Substitutions in a nanobody designed against a Thalassomonas type III secretion chaperone

The target was a type III secretion system chaperone from Thalassomonas, possibly a single domain of the full protein. Its site was a mostly helical surface with both charged and hydrophobic side chains.

Target sequence: MMLTSSLNDLLATLCQRQGWQPITADERGYFKLRLDNIALTLFTQGDLLLMDSPVLELSKDVQQRWYQQNKVLQLMSVNPDLAQFSTYYCEQQEQLCLYNTLPSELLDIRDFEASLASFVDGIEWINNQLLN

Starting nanobody (VHH, 117 residues): QVQLQESGGGLVQAGGSLRLSCAASGSIASMKSMGWYRQAPGKQRELVAVIARSLTYYADSVKGRFTISRDNAKNTVYLQMDSLRPEDTAVYYCNAYRGALSGGNYWGQGTQVTVSS

Residues are numbered sequentially along each chain, not by an antibody scheme. All structures and binding outcomes here were computed, and none was measured. Each mutant was made from the best design so far, called the template, and compared with it.

The predicted outcome of Arg53Tyr, in CDR2, was a large loss of binding. Arg53 had formed salt bridges with the target's Asp36, Asp121 and Glu124 while lying against Ala117 and Val120. With tyrosine, the nanobody could not be placed reliably on the target. A neutral ring presumably could not replace a flexible, positive side chain among these carboxylates. The starting design remained the template.

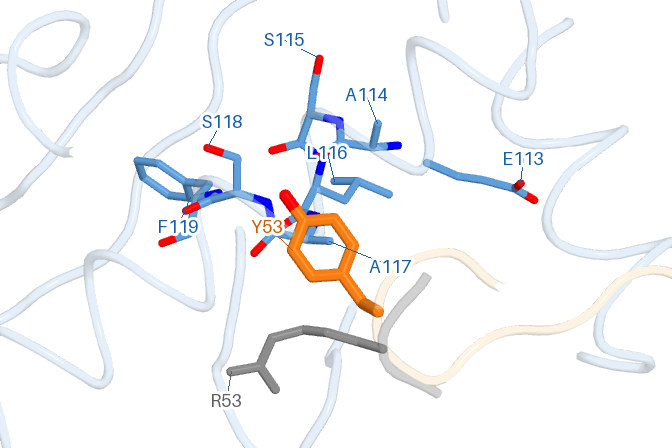
Arg53Tyr overlaid on the template's pose, with the old side chain gray, the new one orange and target residues Glu113 to Phe119 blue. Only one of the repeated predictions is pictured each time, with dashes for its possible hydrogen bonds; only those that persist from model to model count as bonds in the text.

Relative to the template, Tyr57Phe in CDR2 was predicted to bind far worse. Tyr57 had rested against the target's Arg17, and the mutant had no dependable binding orientation. Only the hydroxyl was removed, which suggests that it mattered, although the contacts showed no hydrogen bond to explain why. Tyr57 was kept.

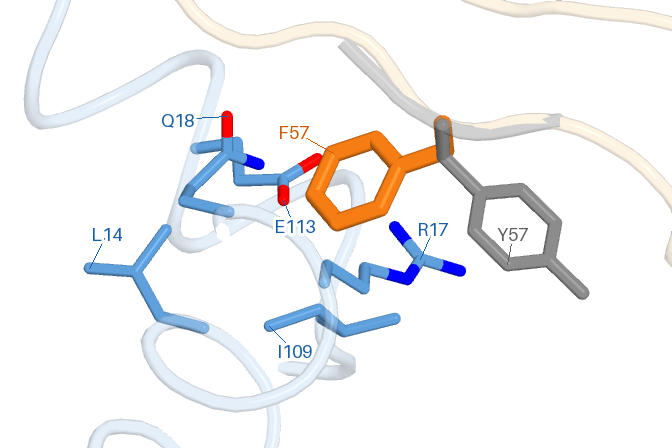
Tyr57Phe overlaid on the template's pose, near target Arg17, Gln18 and Glu113.

The Tyr97Ile mutant, altered in CDR3, bound the target better in the model. Tyr97 had touched the target's Arg110 and Asp111 and hydrogen-bonded to the latter. Isoleucine kept only the Arg110 contact, and the binder's Ser33 stopped packing against that arginine. A compact aliphatic side chain may have fitted better beside it, but the contacts alone did not explain the gain. This mutant became the template.

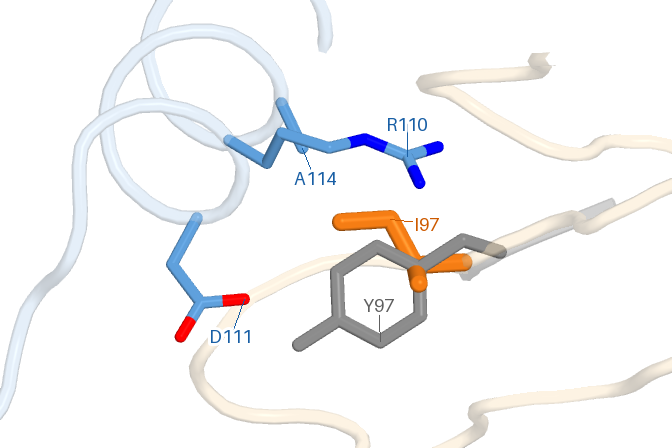
Tyr97Ile with target Arg110, Asp111 and Ala114.

With Lys32Leu, in CDR1, the computed affinity fell sharply. Lys32 had lain along the target's Ala114 and Ser118 and formed a salt bridge with Asp121. The mutant docked differently, with leucine against target residues Phe43, Leu50, Tyr88 and Tyr99. Losing the charge probably removed an anchor for the original orientation, and the substitution was dropped.

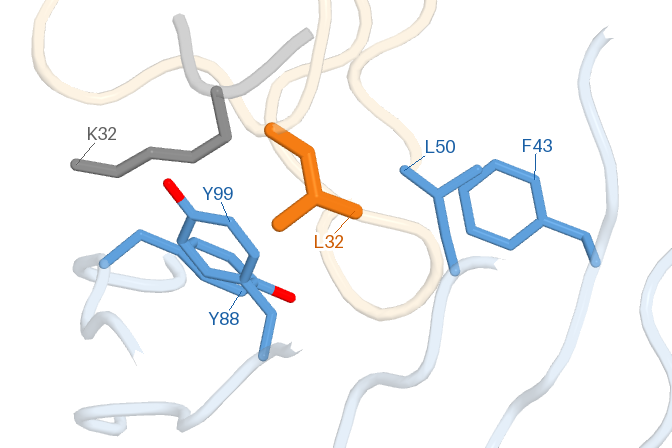
Lys32Leu with target Phe43, Leu50, Tyr88 and Tyr99, the template overlaid on the mutant's pose.

For Tyr57Leu, predicted binding deteriorated greatly versus the template. The tyrosine's contact with target Arg17 gave way to a complex with no well-defined arrangement. Together with the phenylalanine result, this suggested that hydrophobic bulk alone was insufficient at this position. The template was unchanged.

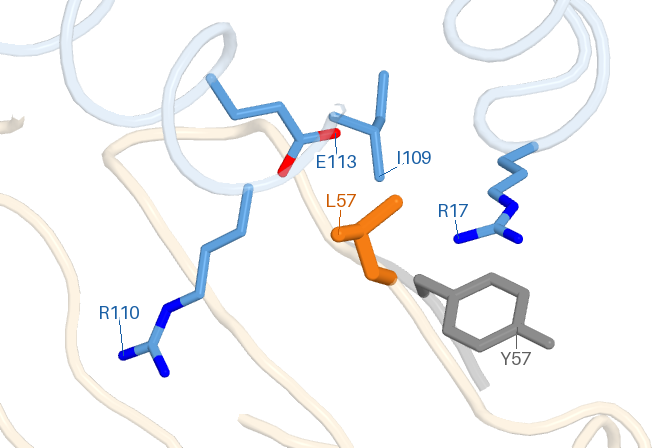
Tyr57Leu with target Arg17, Ile109, Arg110 and Glu113.

The Ser33Phe substitution in CDR1 greatly reduced modelled affinity. Ser33 had hydrogen-bonded to the target's Arg110 through both backbone and side chain, whereas the mutant gave no trustworthy complex. A phenyl ring was probably too large for a position so close to the target helix, and serine stayed.

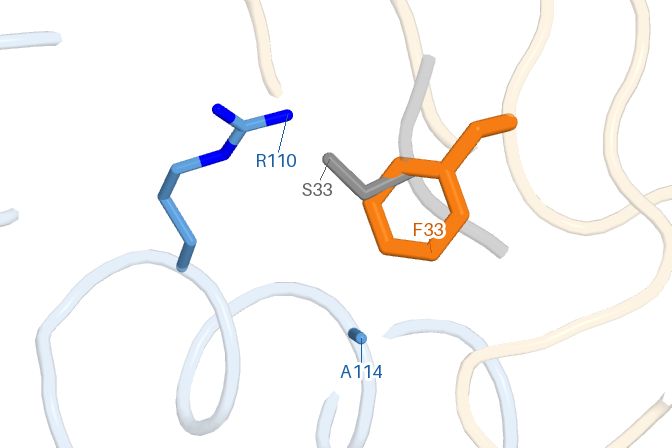
Ser33Phe with target Arg110 and Ala114.

The computed result of Ser33Asp was a large loss of binding. Aspartate might seem a natural partner for the target's Arg110, but the serine's hydrogen bonds to it disappeared and the new residue made no consistent contact with the target. The space may not have accommodated a carboxylate, which is larger than a hydroxyl and costly to strip of water. The mutant was set aside.

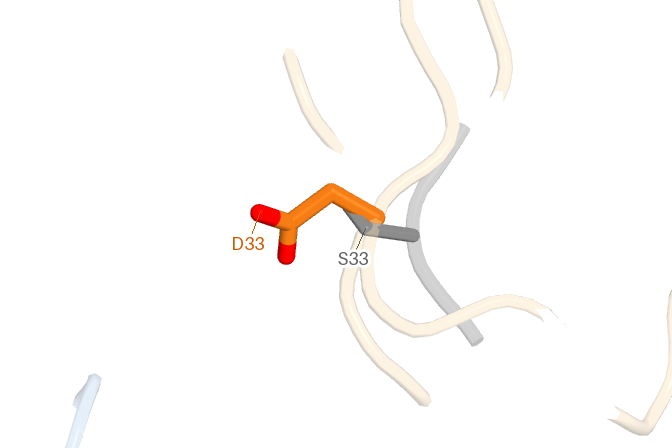
Ser33Asp with the template overlaid on the mutant's pose and no target residue near enough to draw.

Compared with the template, Ser33Leu was expected to bind much worse. Leucine lacked the hydroxyl that had bonded to target Arg110, and no reliable binding mode emerged. Aromatic, acidic and aliphatic replacements had now fared alike, pointing to size as the likely shared problem. Ser33 was retained.

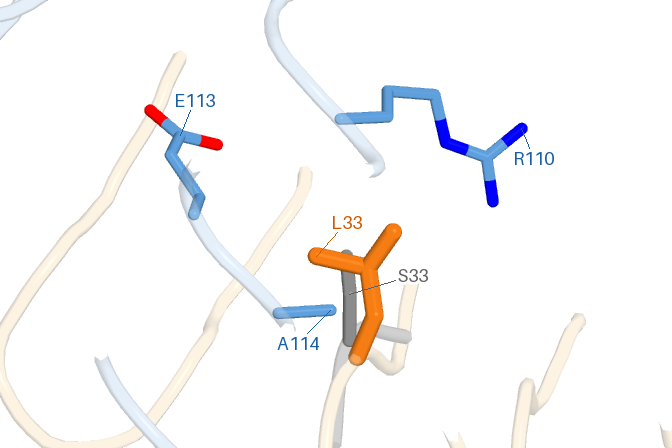
Ser33Leu with target Arg110, Glu113 and Ala114.

The Ser54Arg mutant, altered in CDR2, bound worse in the prediction. Serine's hydrogen bond to the target's Asp36 was replaced by packing and a salt bridge with the same residue, and the binder's Ser33 gained contact with target Ala114. The new ion pair may not have repaid the cost of ordering a long, positive side chain next to the binder's Arg53, which already engaged that aspartate. The substitution was not kept.

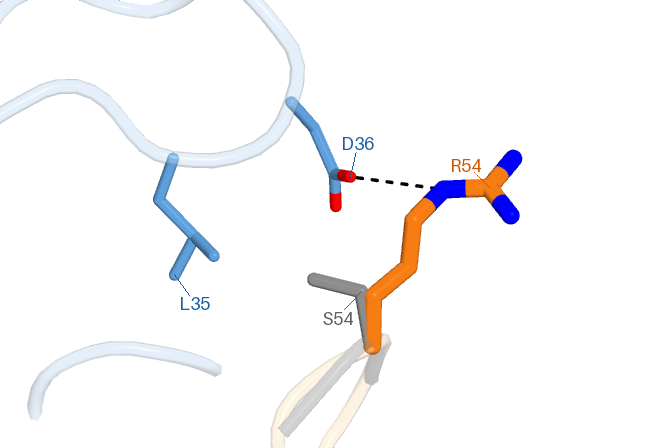
Ser54Arg with target Leu35 and Asp36.

With Met34Glu, in CDR1, predicted affinity stayed about where it was. Methionine had only grazed the target's Arg110, and glutamate did the same. The position seemed too marginal to the interface for a complementary charge to help, and the template kept Met34.

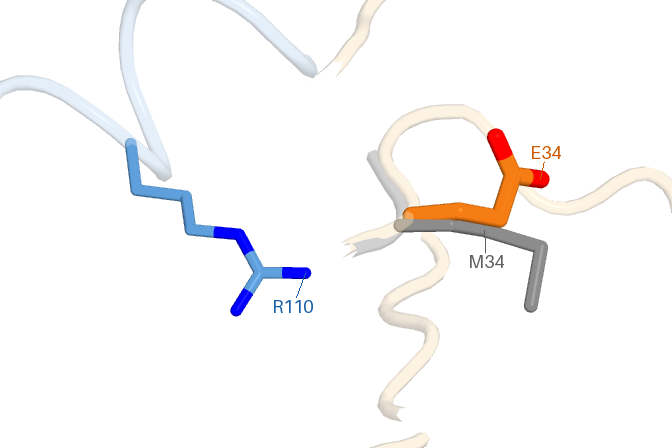
Met34Glu with target Arg110.

For Tyr57Asp, modelled binding deteriorated steeply. Aspartate preserved the contact with the target's Arg17 and added a salt bridge to it, so the contacts alone did not account for the loss. Taking the phenylalanine and leucine mutants into account, the position appeared to need tyrosine's ring and hydroxyl together. Tyr57 stayed in the template.

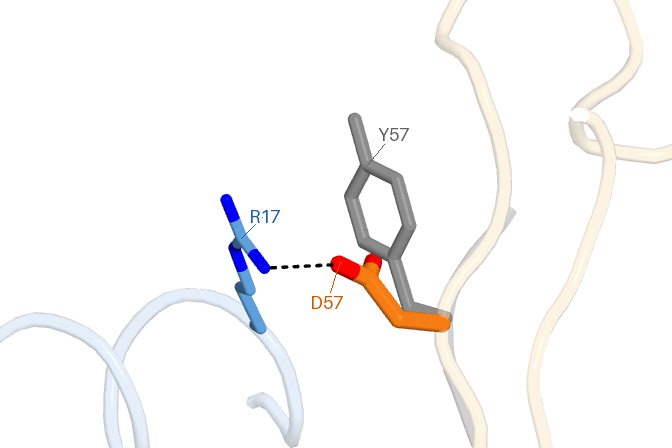
Tyr57Asp with target Arg17.

The Leu55Ser substitution in CDR2 severely reduced predicted affinity. Leu55 had nestled among the target's Leu14, Gln18, Trp20, Leu35 and Glu113, and with serine the nanobody's placement became uncertain. A small polar side chain probably left this largely hydrophobic pocket unfilled. Leucine was retained.

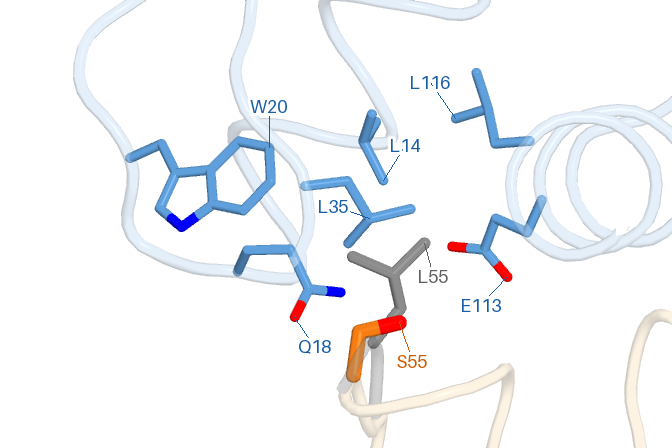
Leu55Ser overlaid on the template's pose, among target Leu14, Gln18, Trp20, Leu35 and Glu113.

The outcome of Val50Ser, in CDR2, was a predicted gain in binding. Serine lay against the target's Arg110 as valine had, and the binder's Leu101 picked up a contact with target Pro103. A smaller, polar neighbor may have suited the charged arginine better than a branched hydrocarbon, although no new hydrogen bond appeared. This mutant, which also carried Tyr97Ile, became the template.

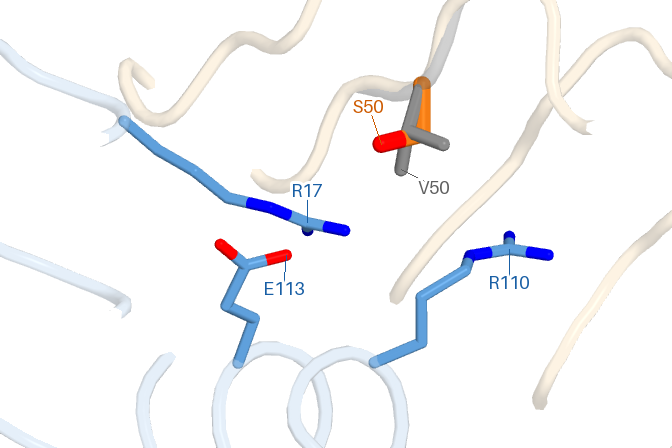
Val50Ser with target Arg17, Arg110 and Glu113.

Relative to that template, Leu101Arg in CDR3 was predicted to bind about the same. Leucine had touched the target's Pro103, and arginine touched the adjacent Leu102 instead. The easy exchange of a hydrophobic side chain for a charged one suggested a partly exposed position at the rim of the interface. The substitution was not carried forward.

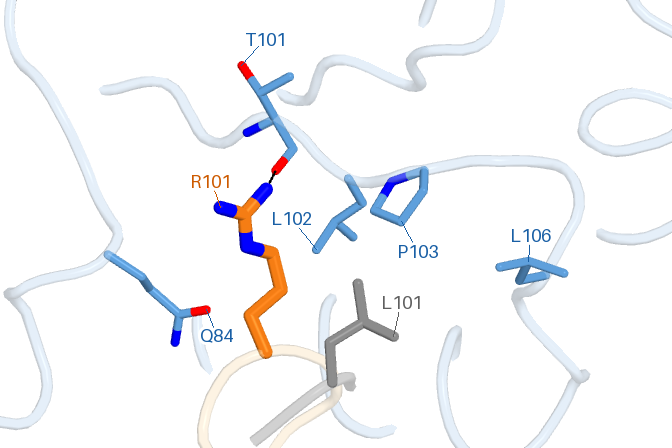
Leu101Arg with target Gln84, Leu102, Pro103 and Leu106.

The Ser33Gly mutant bound about as well as the template in the model. In this template, Ser33 hydrogen-bonded to the target's Arg110 and touched Ala114. Glycine bonded to that arginine through its backbone, and the binder's Ala100 gained a backbone hydrogen bond to target Ser115. Given the results with larger residues, small size seemed to matter more here than the hydroxyl. The template kept serine.

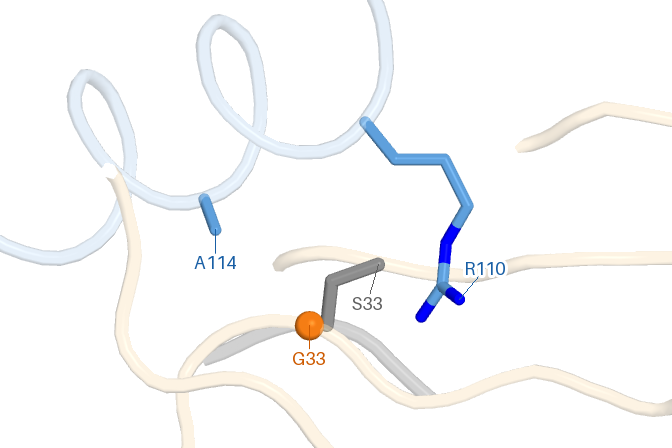
Ser33Gly with target Arg110 and Ala114.

With Leu101Glu, computed affinity was essentially unchanged. Glutamate leaned against the target's Gln84 in place of leucine's contact with Pro103. Tolerance of either charge supported the inference that this side chain contributed little, and Leu101 remained.

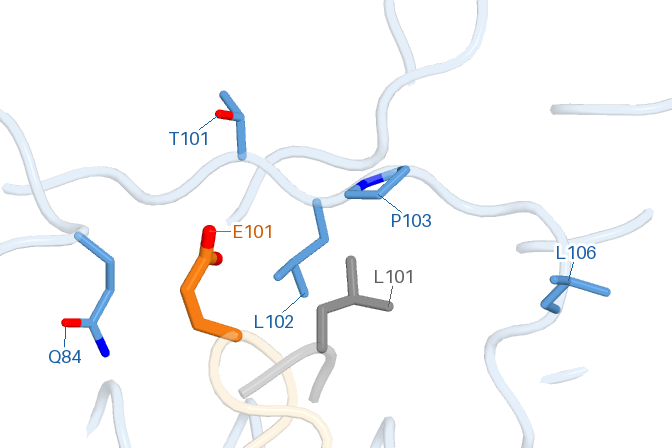
Leu101Glu with target Gln84, Leu102, Pro103 and Leu106.

The best design overall was Val50Ser+Tyr97Ile. It was predicted to bind far better than the starting nanobody, and its interface was modelled with confidence.

Final sequence: QVQLQESGGGLVQAGGSLRLSCAASGSIASMKSMGWYRQAPGKQRELVASIARSLTYYADSVKGRFTISRDNAKNTVYLQMDSLRPEDTAVYYCNAIRGALSGGNYWGQGTQVTVSS

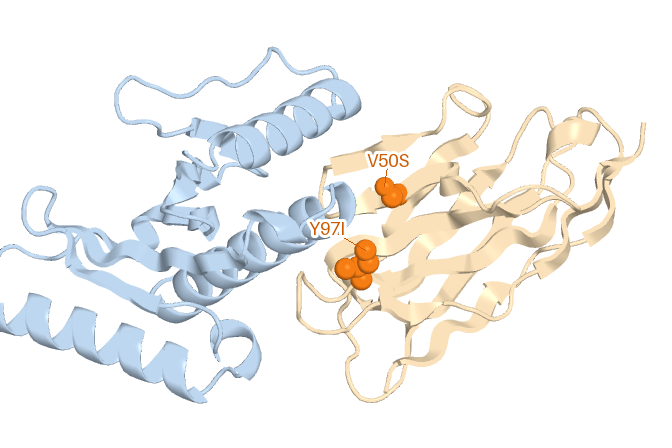
The final complex, with the target pale blue, the binder pale orange and the Val50Ser+Tyr97Ile side chains as orange spheres.

The predictions favored a binder that met the target's acidic patch with positive side chains and its hydrophobic pocket with an aliphatic one. The binder's Arg53 paired with target Asp36, Asp121 and Glu124, its Lys32 paired with target Asp121, and its Leu55 filled the pocket around target Leu14, Trp20 and Leu35. Tyrosine was preferred at binder position 57, against target Arg17, and serine over arginine at position 54, beside target Asp36.

Around the target's Arg110, the predictions favored compact binder side chains: serine or glycine at 33, serine over valine at 50, and isoleucine over tyrosine at 97. The binder's Tyr37 and Asn95 also hydrogen-bonded to this arginine but were never varied. Binder positions 34 and 101 tolerated the charges tried without benefiting from them. The changes to avoid were removing the charge at 32 or 53, making 55 small and polar, replacing the tyrosine at 57 and enlarging 33. A new salt bridge was not sufficient reason for a substitution, since those at 54 and 57 both came with weaker predicted binding.